The target is a Roadblock/LAMTOR2 domain-containing protein from a Patescibacteria bacterium.

Target sequence: MNQEAKEKKEKFQKIILSIITELIEPKKICVIVLANGRYVGIKTTEKDEEKLLKDGLFNNIKKTIVDISNKIYGKGTVTINLRGTF

Starting nanobody, numbered sequentially along the chain: QVQLVESGGGLVQPGGSLRLSCAASGSISSLIAVGWYRQAPGEQRESVASMNFLGGTRYADSVKGRFTISRDNAKNTVALQMNSLKPEDTAVYYCHAKVLIDDEVKEYWGQGTQVTVSS

Predicted structure:
Amino acid sequence: MNQEAKEKKEKFQKIILSIITELIEPKKICVIVLANGRYVGIKTTEKDEEKLLKDGLFNNIKKTIVDISNKIYGKGTVTINLRGTF
Amino acid sequence: QVQLVESGGGLVQPGGSLRLSCAASGSISSLIAVGWYRQAPGEQRESVASMNFLGGTRYADSVKGRFTISRDNAKNTVALQMNSLKPEDTAVYYCHAKVLIDDEVKEYWGQGTQVTVSS
């Protein structure tokens, strides 16, 4: 991975983390970005995952993540998944 | 690029009300969260109320039911309505914004406005 790709990945990860932190204040969270921003994996505690899934919040978060991925990496399909819990 | 200026602080009696306002200069087109923090003498700064970009609100337990955060996007302002004020609400109140500018997360703080609740 070259320096430009590393910087894009880190920028994207920071934005996603900031968004989720402001929405649910997670006790523990891991954000993984792969496939040049086309895959985003999120892992948190069971309780915080419940918060994410409440009232359609995760769907709104996914829409925001897609918009940001398109700005950073260009338009494309983005897969966003919960990757289990801590 | 963004400046935050608080207003509306002052001296009130217990049980009274105040409305704080925070004016933002600059573009806040990609807001992540806005909020209010407070700091009393000799204490750590604490979160009082916040509103995320989806409109969800959070309040400190000590202010729930008494304080209401609101936002006016057209005026780039955030307000804190404080009702049933108590002496323990005495503090400097700070406006805080977390925003996305040019795909970077940036945080801004106001200078603070004094709220004093005393007889």

Nothing here is measured in a lab: the structures are predicted, and each effect is judged by a prediction model's score for the interface.

## Mutant 1: L54S/D103L

This pair is predicted to improve binding, and the mutant becomes the current lead. In CDR2, L54 rests against the target's L23, whereas serine only grazes L23 and L57. In CDR3, D103 forms a salt bridge with the target's K71 and touches I72, while leucine packs against K71, plausibly along its greasy stem. The binder's R58 also stops packing against the target's E25. Neither substitution can take the credit alone.

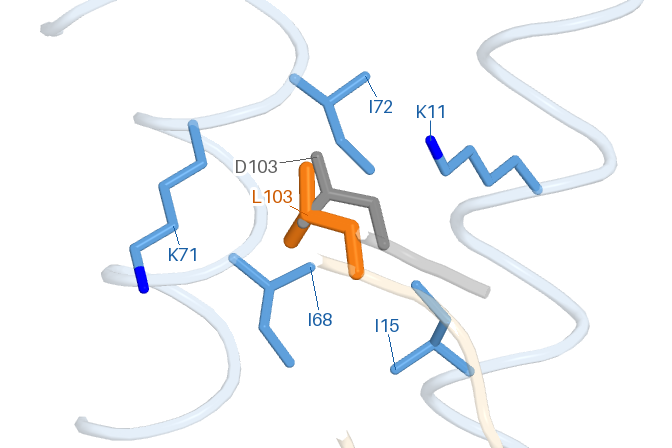
D103L near target K11, I15, I68, K71 and I72, with the old side chain gray, the new one orange and the target's residues blue. In every panel, a dashed line is a polar contact in that particular model; some don't hold up in repeat predictions, and the text doesn't count them.

## Mutant 2: V99Y

V99Y scores level with the current lead and is not kept. Neither valine nor tyrosine makes steady contact with the target from this CDR3 position, which probably explains why the extra bulk matters so little.

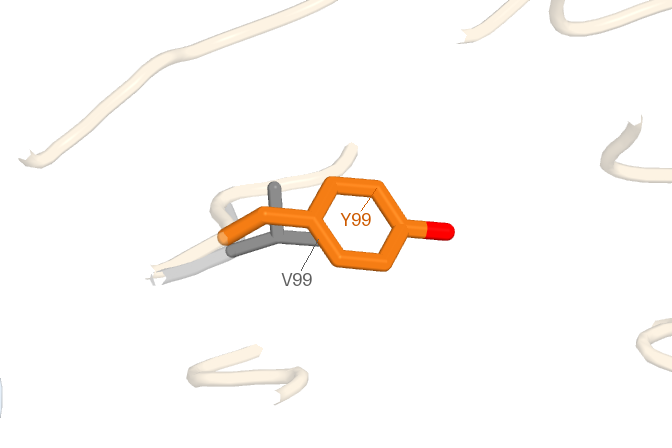
V99Y, with no target residue close enough to draw.

## Mutant 3: K106E

This CDR3 charge reversal is predicted to be tolerated, and the lead stays. Neither side chain engages the target consistently. Nearby, the binder's L103 picks up target I15 and its E104 forms a salt bridge with target K11, but these additions bring no clear benefit.

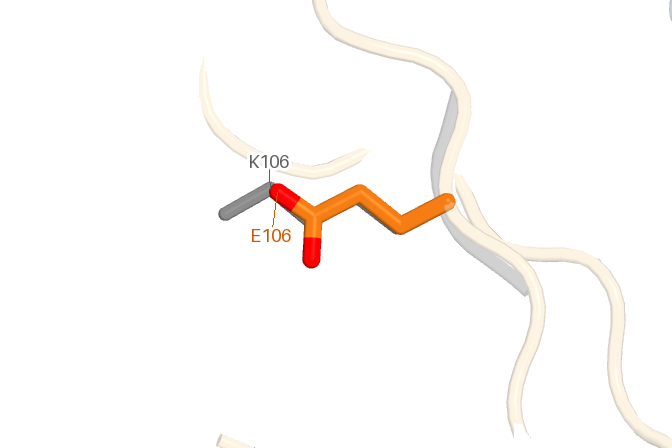
K106E, with no target residue within drawing range.

## Mutant 4: I32Y/L103Y

Computed binding drops steeply. In the lead, I32 of CDR1 packs against the target's I19 and E22, and L103 against its K71. With both tyrosines, the model cannot place the nanobody confidently. The rings may be too bulky, though either substitution could be responsible.

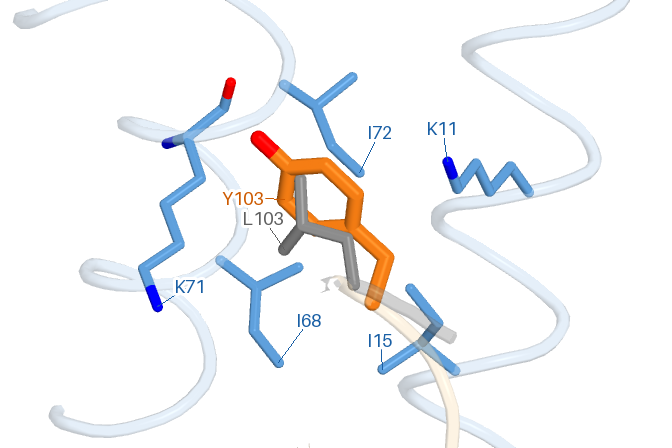
L103Y beside target K11, I15, I68, K71 and I72.

## Mutant 5: S54P/R58Q

This CDR2 mutant scores far below the current lead and has no reliable docked structure. In the lead, S54 only brushes the target's L23 and L57, while R58 hydrogen bonds to the backbone of target T21. Proline could distort the loop, and glutamine may be too short for that bond, but the two effects cannot be separated.

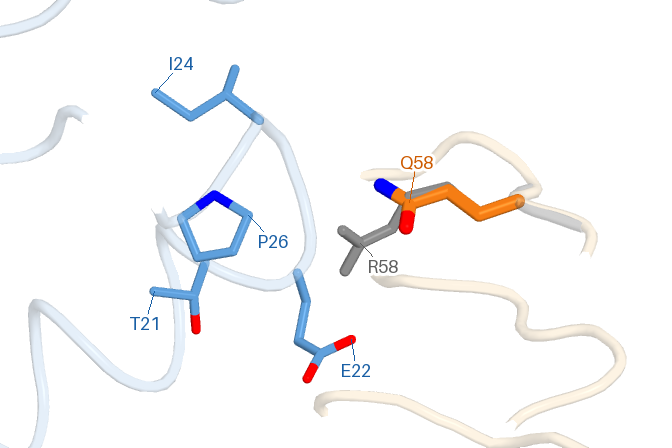
R58Q laid onto the earlier design's pose, near target T21, E22, I24 and P26.

## Mutant 6: I32Q

I32Q is predicted to be severely damaging. The isoleucine's packing against target I19 and E22 gives way to an uncertain binding mode. This single substitution suggests that the spot needs a nonpolar side chain, as a polar amide is a poor partner for the target's I19.

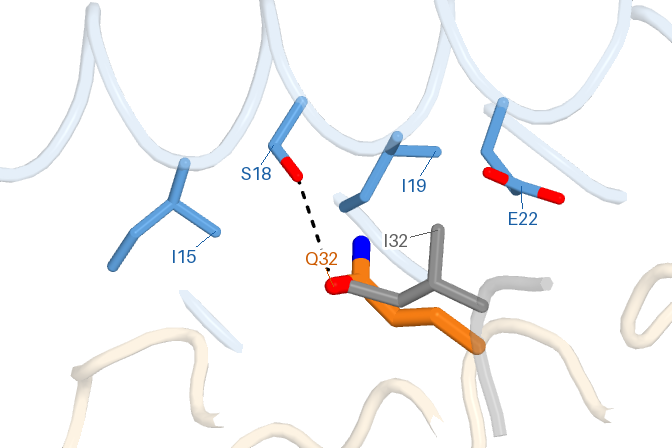
I32Q among target I15, S18, I19 and E22.

## Mutant 7: K98R

Although it keeps the charge, K98R is inferior by the score. Lysine at this CDR3 position forms a salt bridge with target E22, packs against it and hydrogen bonds to the backbone of target S18. Arginine retains the salt bridge and a hydrogen bond to S18 but loses the packing. Its broad, flat tip apparently fits less well.

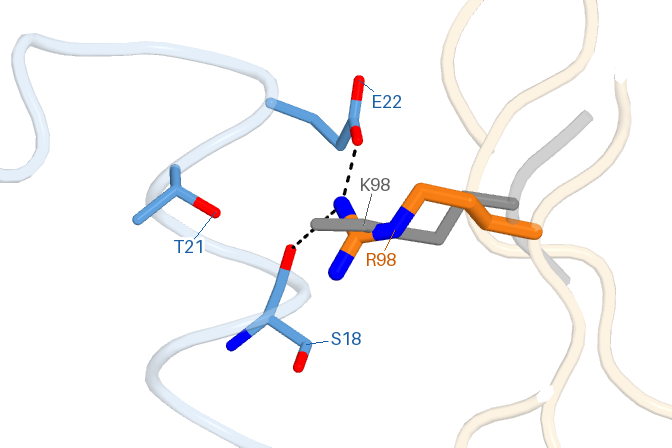
K98R facing target S18, T21 and E22.

## Mutant 8: N52F

Phenylalanine here is predicted to impair binding sharply. N52, in CDR2, hydrogen bonds to the backbone of target E22 and packs against E22 and L23. Phenylalanine's side chain cannot form such a bond and needs more room, which may be why no trustworthy pose emerges.

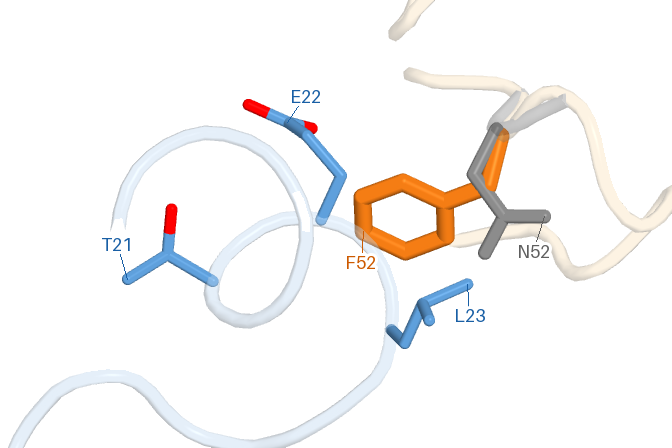
N52F laid onto the earlier design's pose, beside target T21, E22 and L23.

## Mutant 9: L100V

Computed binding is essentially unchanged, so leucine stays. L100, in CDR3, touches the target's I15 and I68, while the shorter valine reaches only I15. Elsewhere, the binder's N52 loses its hold on target E22, and L103 leaves target K71. In exchange, the backbone of binder S29 hydrogen bonds to K71 and binder F53 meets target T64, so gains and losses may cancel.

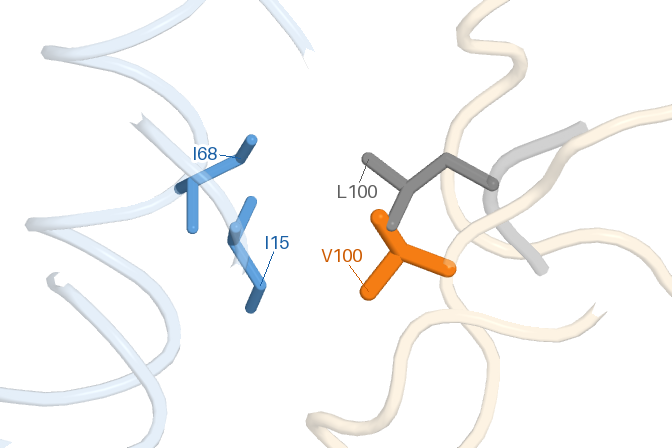
L100V next to target I15 and I68.

## Mutant 10: N52Y

N52Y scores below the current lead. Tyrosine packs against target I19 and L23 but gives up asparagine's hydrogen bond to the E22 backbone. The nanobody shifts: its K98 gains a hydrogen bond to target S18, while its F53 loses both I19 and L23. The large ring seems to displace its neighbor.

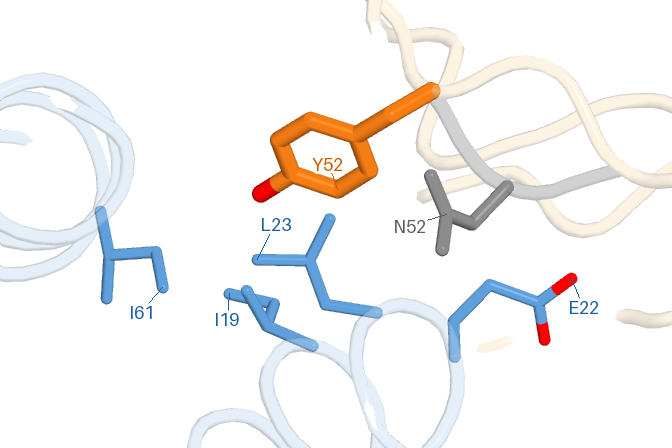
N52Y among target I19, E22, L23 and I61.

## Mutant 11: R58K/L100F

The pair is predicted to be highly damaging, and the model finds no convincing complex. In the lead, R58 bonds to the backbone of target T21, and L100 sits against target I15 and I68. Lysine may not reproduce arginine's bond, or phenylalanine may crowd the isoleucines. The blame cannot be assigned to either.

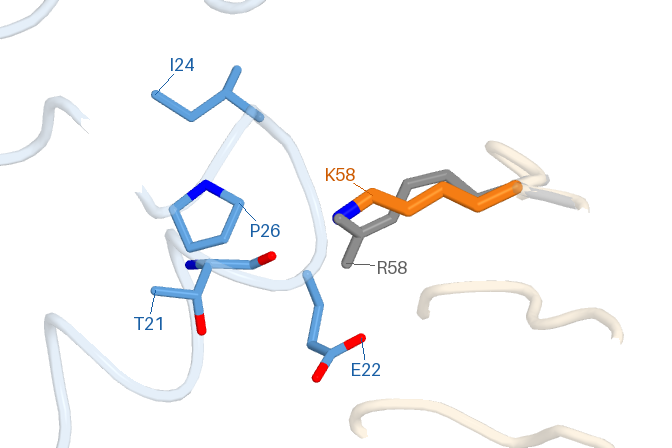
R58K laid onto the earlier design's pose, near target T21, E22, I24 and P26.

## Mutant 12: V34I

V34I is predicted to be neutral and is left behind. This CDR1 position has no lasting contact with the target as either valine or isoleucine, so the added carbon presumably offers the interface nothing.

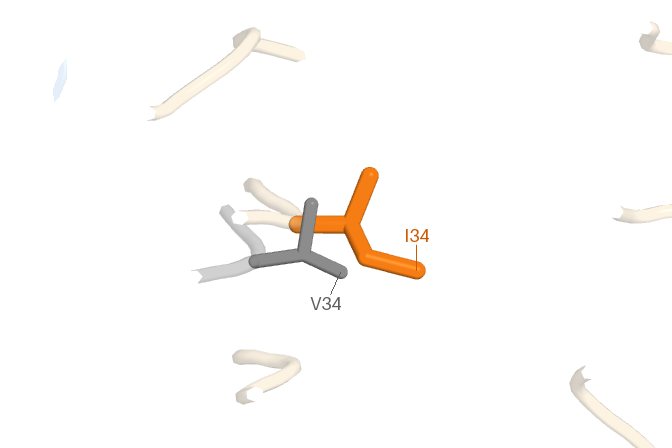
V34I, with no target residue near enough to show.

## Mutant 13: L103G

With glycine, computed binding goes down. Leucine's packing against target K71 dwindles to faint contact with K11, I15 and K71, and the binder's L100 also loses target I15. A side chain here probably both covers the target and steadies CDR3.

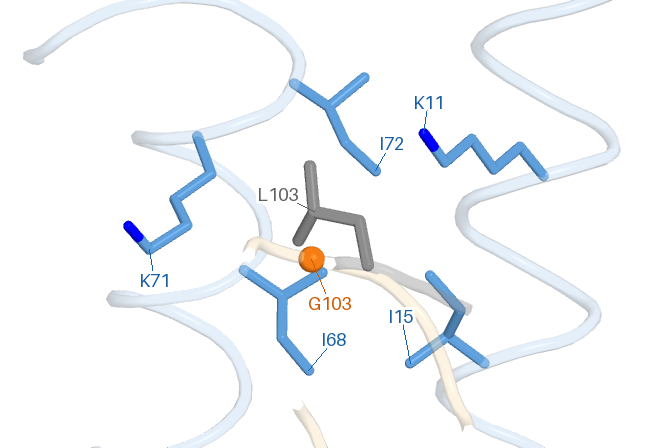
L103G near target K11, I15, I68, K71 and I72.

## Mutant 14: N52H

N52H scores far above the current lead and replaces it, joining L54S/D103L. Histidine keeps asparagine's packing against target E22 and L23, adds I61, and hydrogen bonds to the backbone of I19 instead of E22. The binder's S50 now bonds to the E22 backbone, and its F53 trades target L23 for I61 and T64.

Why this ring, when phenylalanine and tyrosine score poorly? A likely answer is that histidine is smaller and has ring nitrogens, so it can pack and reach a backbone partner at once.

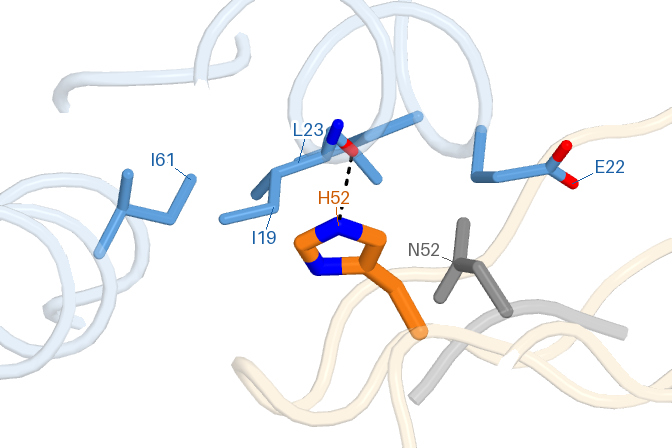
N52H among target I19, E22, L23 and I61.

## Mutant 15: T57Q/L103Y

This mutant is far inferior by the score. In CDR2, Q57 preserves T57's backbone hydrogen bond to target K51. In the new lead, L103 packs against target K11, I15, K71 and I72, whereas tyrosine keeps only the lysines. Losing the isoleucines is a plausible cause, but L103Y is never tested alone.

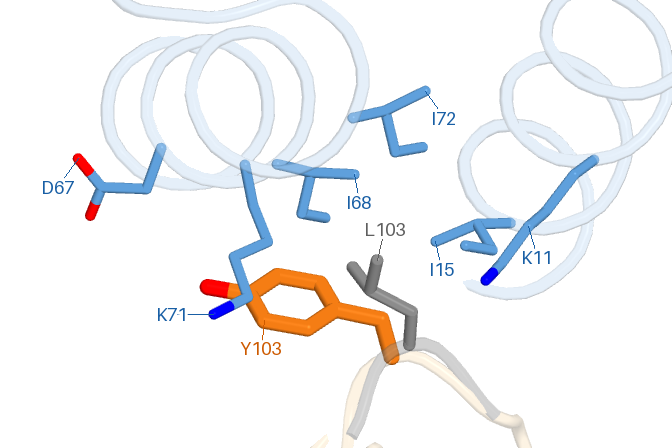
L103Y near target K11, I15, D67, I68, K71 and I72.

## Mutant 16: F53T/G55N

These CDR2 substitutions are predicted to impair binding greatly. F53 lies against target I19, I61 and T64, while threonine makes no steady contact. Position 55 just skims target L57 as glycine or asparagine. The binder's S50 and T57 also lose their hydrogen bonds, and its framework K64 moves away from the like-charged target K47. The missing ring is the likelier culprit, although replacing glycine could also strain the loop.

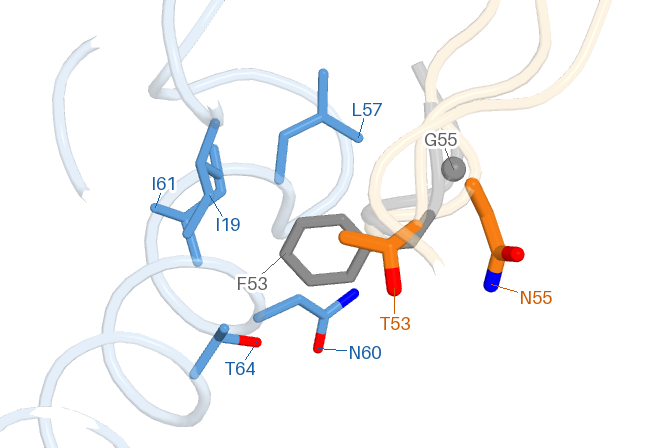
F53T/G55N beside target I19, L57, N60, I61 and T64.

## Mutant 17: S54D

Computed binding falls a long way. In the current lead, S54 packs against target L57 and I61, and its backbone hydrogen bonds to N60. Aspartate bonds to and packs against N60 but leaves both nonpolar residues. The binder's H52 and S50 lose their hydrogen bonds to the target backbone, and I32 loses target E22. A charge beside this greasy patch seems to unsettle the wider interface.

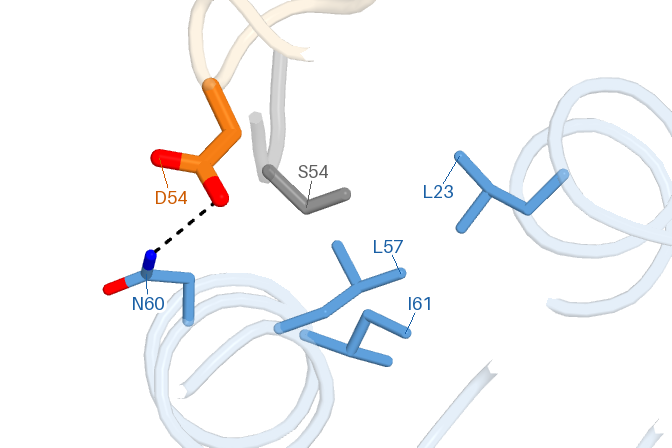
S54D near target L23, L57, N60 and I61.

## What this target wants

The best design is mutant 14, carrying N52H/L54S/D103L. It scores far above the starting nanobody, and its interface is predicted with confidence.

Final sequence: QVQLVESGGGLVQPGGSLRLSCAASGSISSLIAVGWYRQAPGEQRESVASMHFSGGTRYADSVKGRFTISRDNAKNTVALQMNSLKPEDTAVYYCHAKVLIDLEVKEYWGQGTQVTVSS

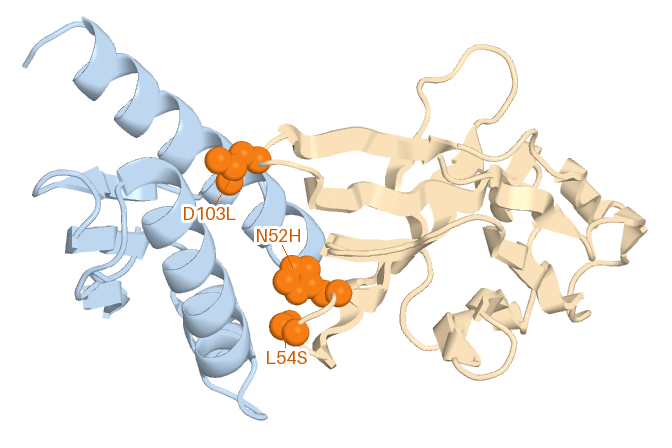
The whole final complex, with the target pale blue, the binder pale orange and side chains that differ from the start as orange spheres.

The predictions favor a binder that covers nonpolar helix surface while hydrogen bonding to the target backbone from S18 to E22. At binder position 52 they prefer histidine, which does both. At 98 they prefer lysine to arginine against target E22.

The nonpolar cover comes from the binder's I32 on target I19, F53 on I19, I61 and T64, leucine or valine at 100 on I15, and L103 among K11, I15, K71 and I72. A small, uncharged serine suits position 54. R58 looks worth keeping for its bond to target T21, although it is only ever changed alongside another residue. Binder positions 34, 99 and 106 accept the substitutions tried, without gain.

The predictions argue against glutamine at 32, phenylalanine or tyrosine at 52, aspartate at 54 and glycine at 103. On the weaker evidence of paired substitutions, they also discourage removing the ring at 53, putting proline at 54, or adding large aromatics at 32, 100 or 103.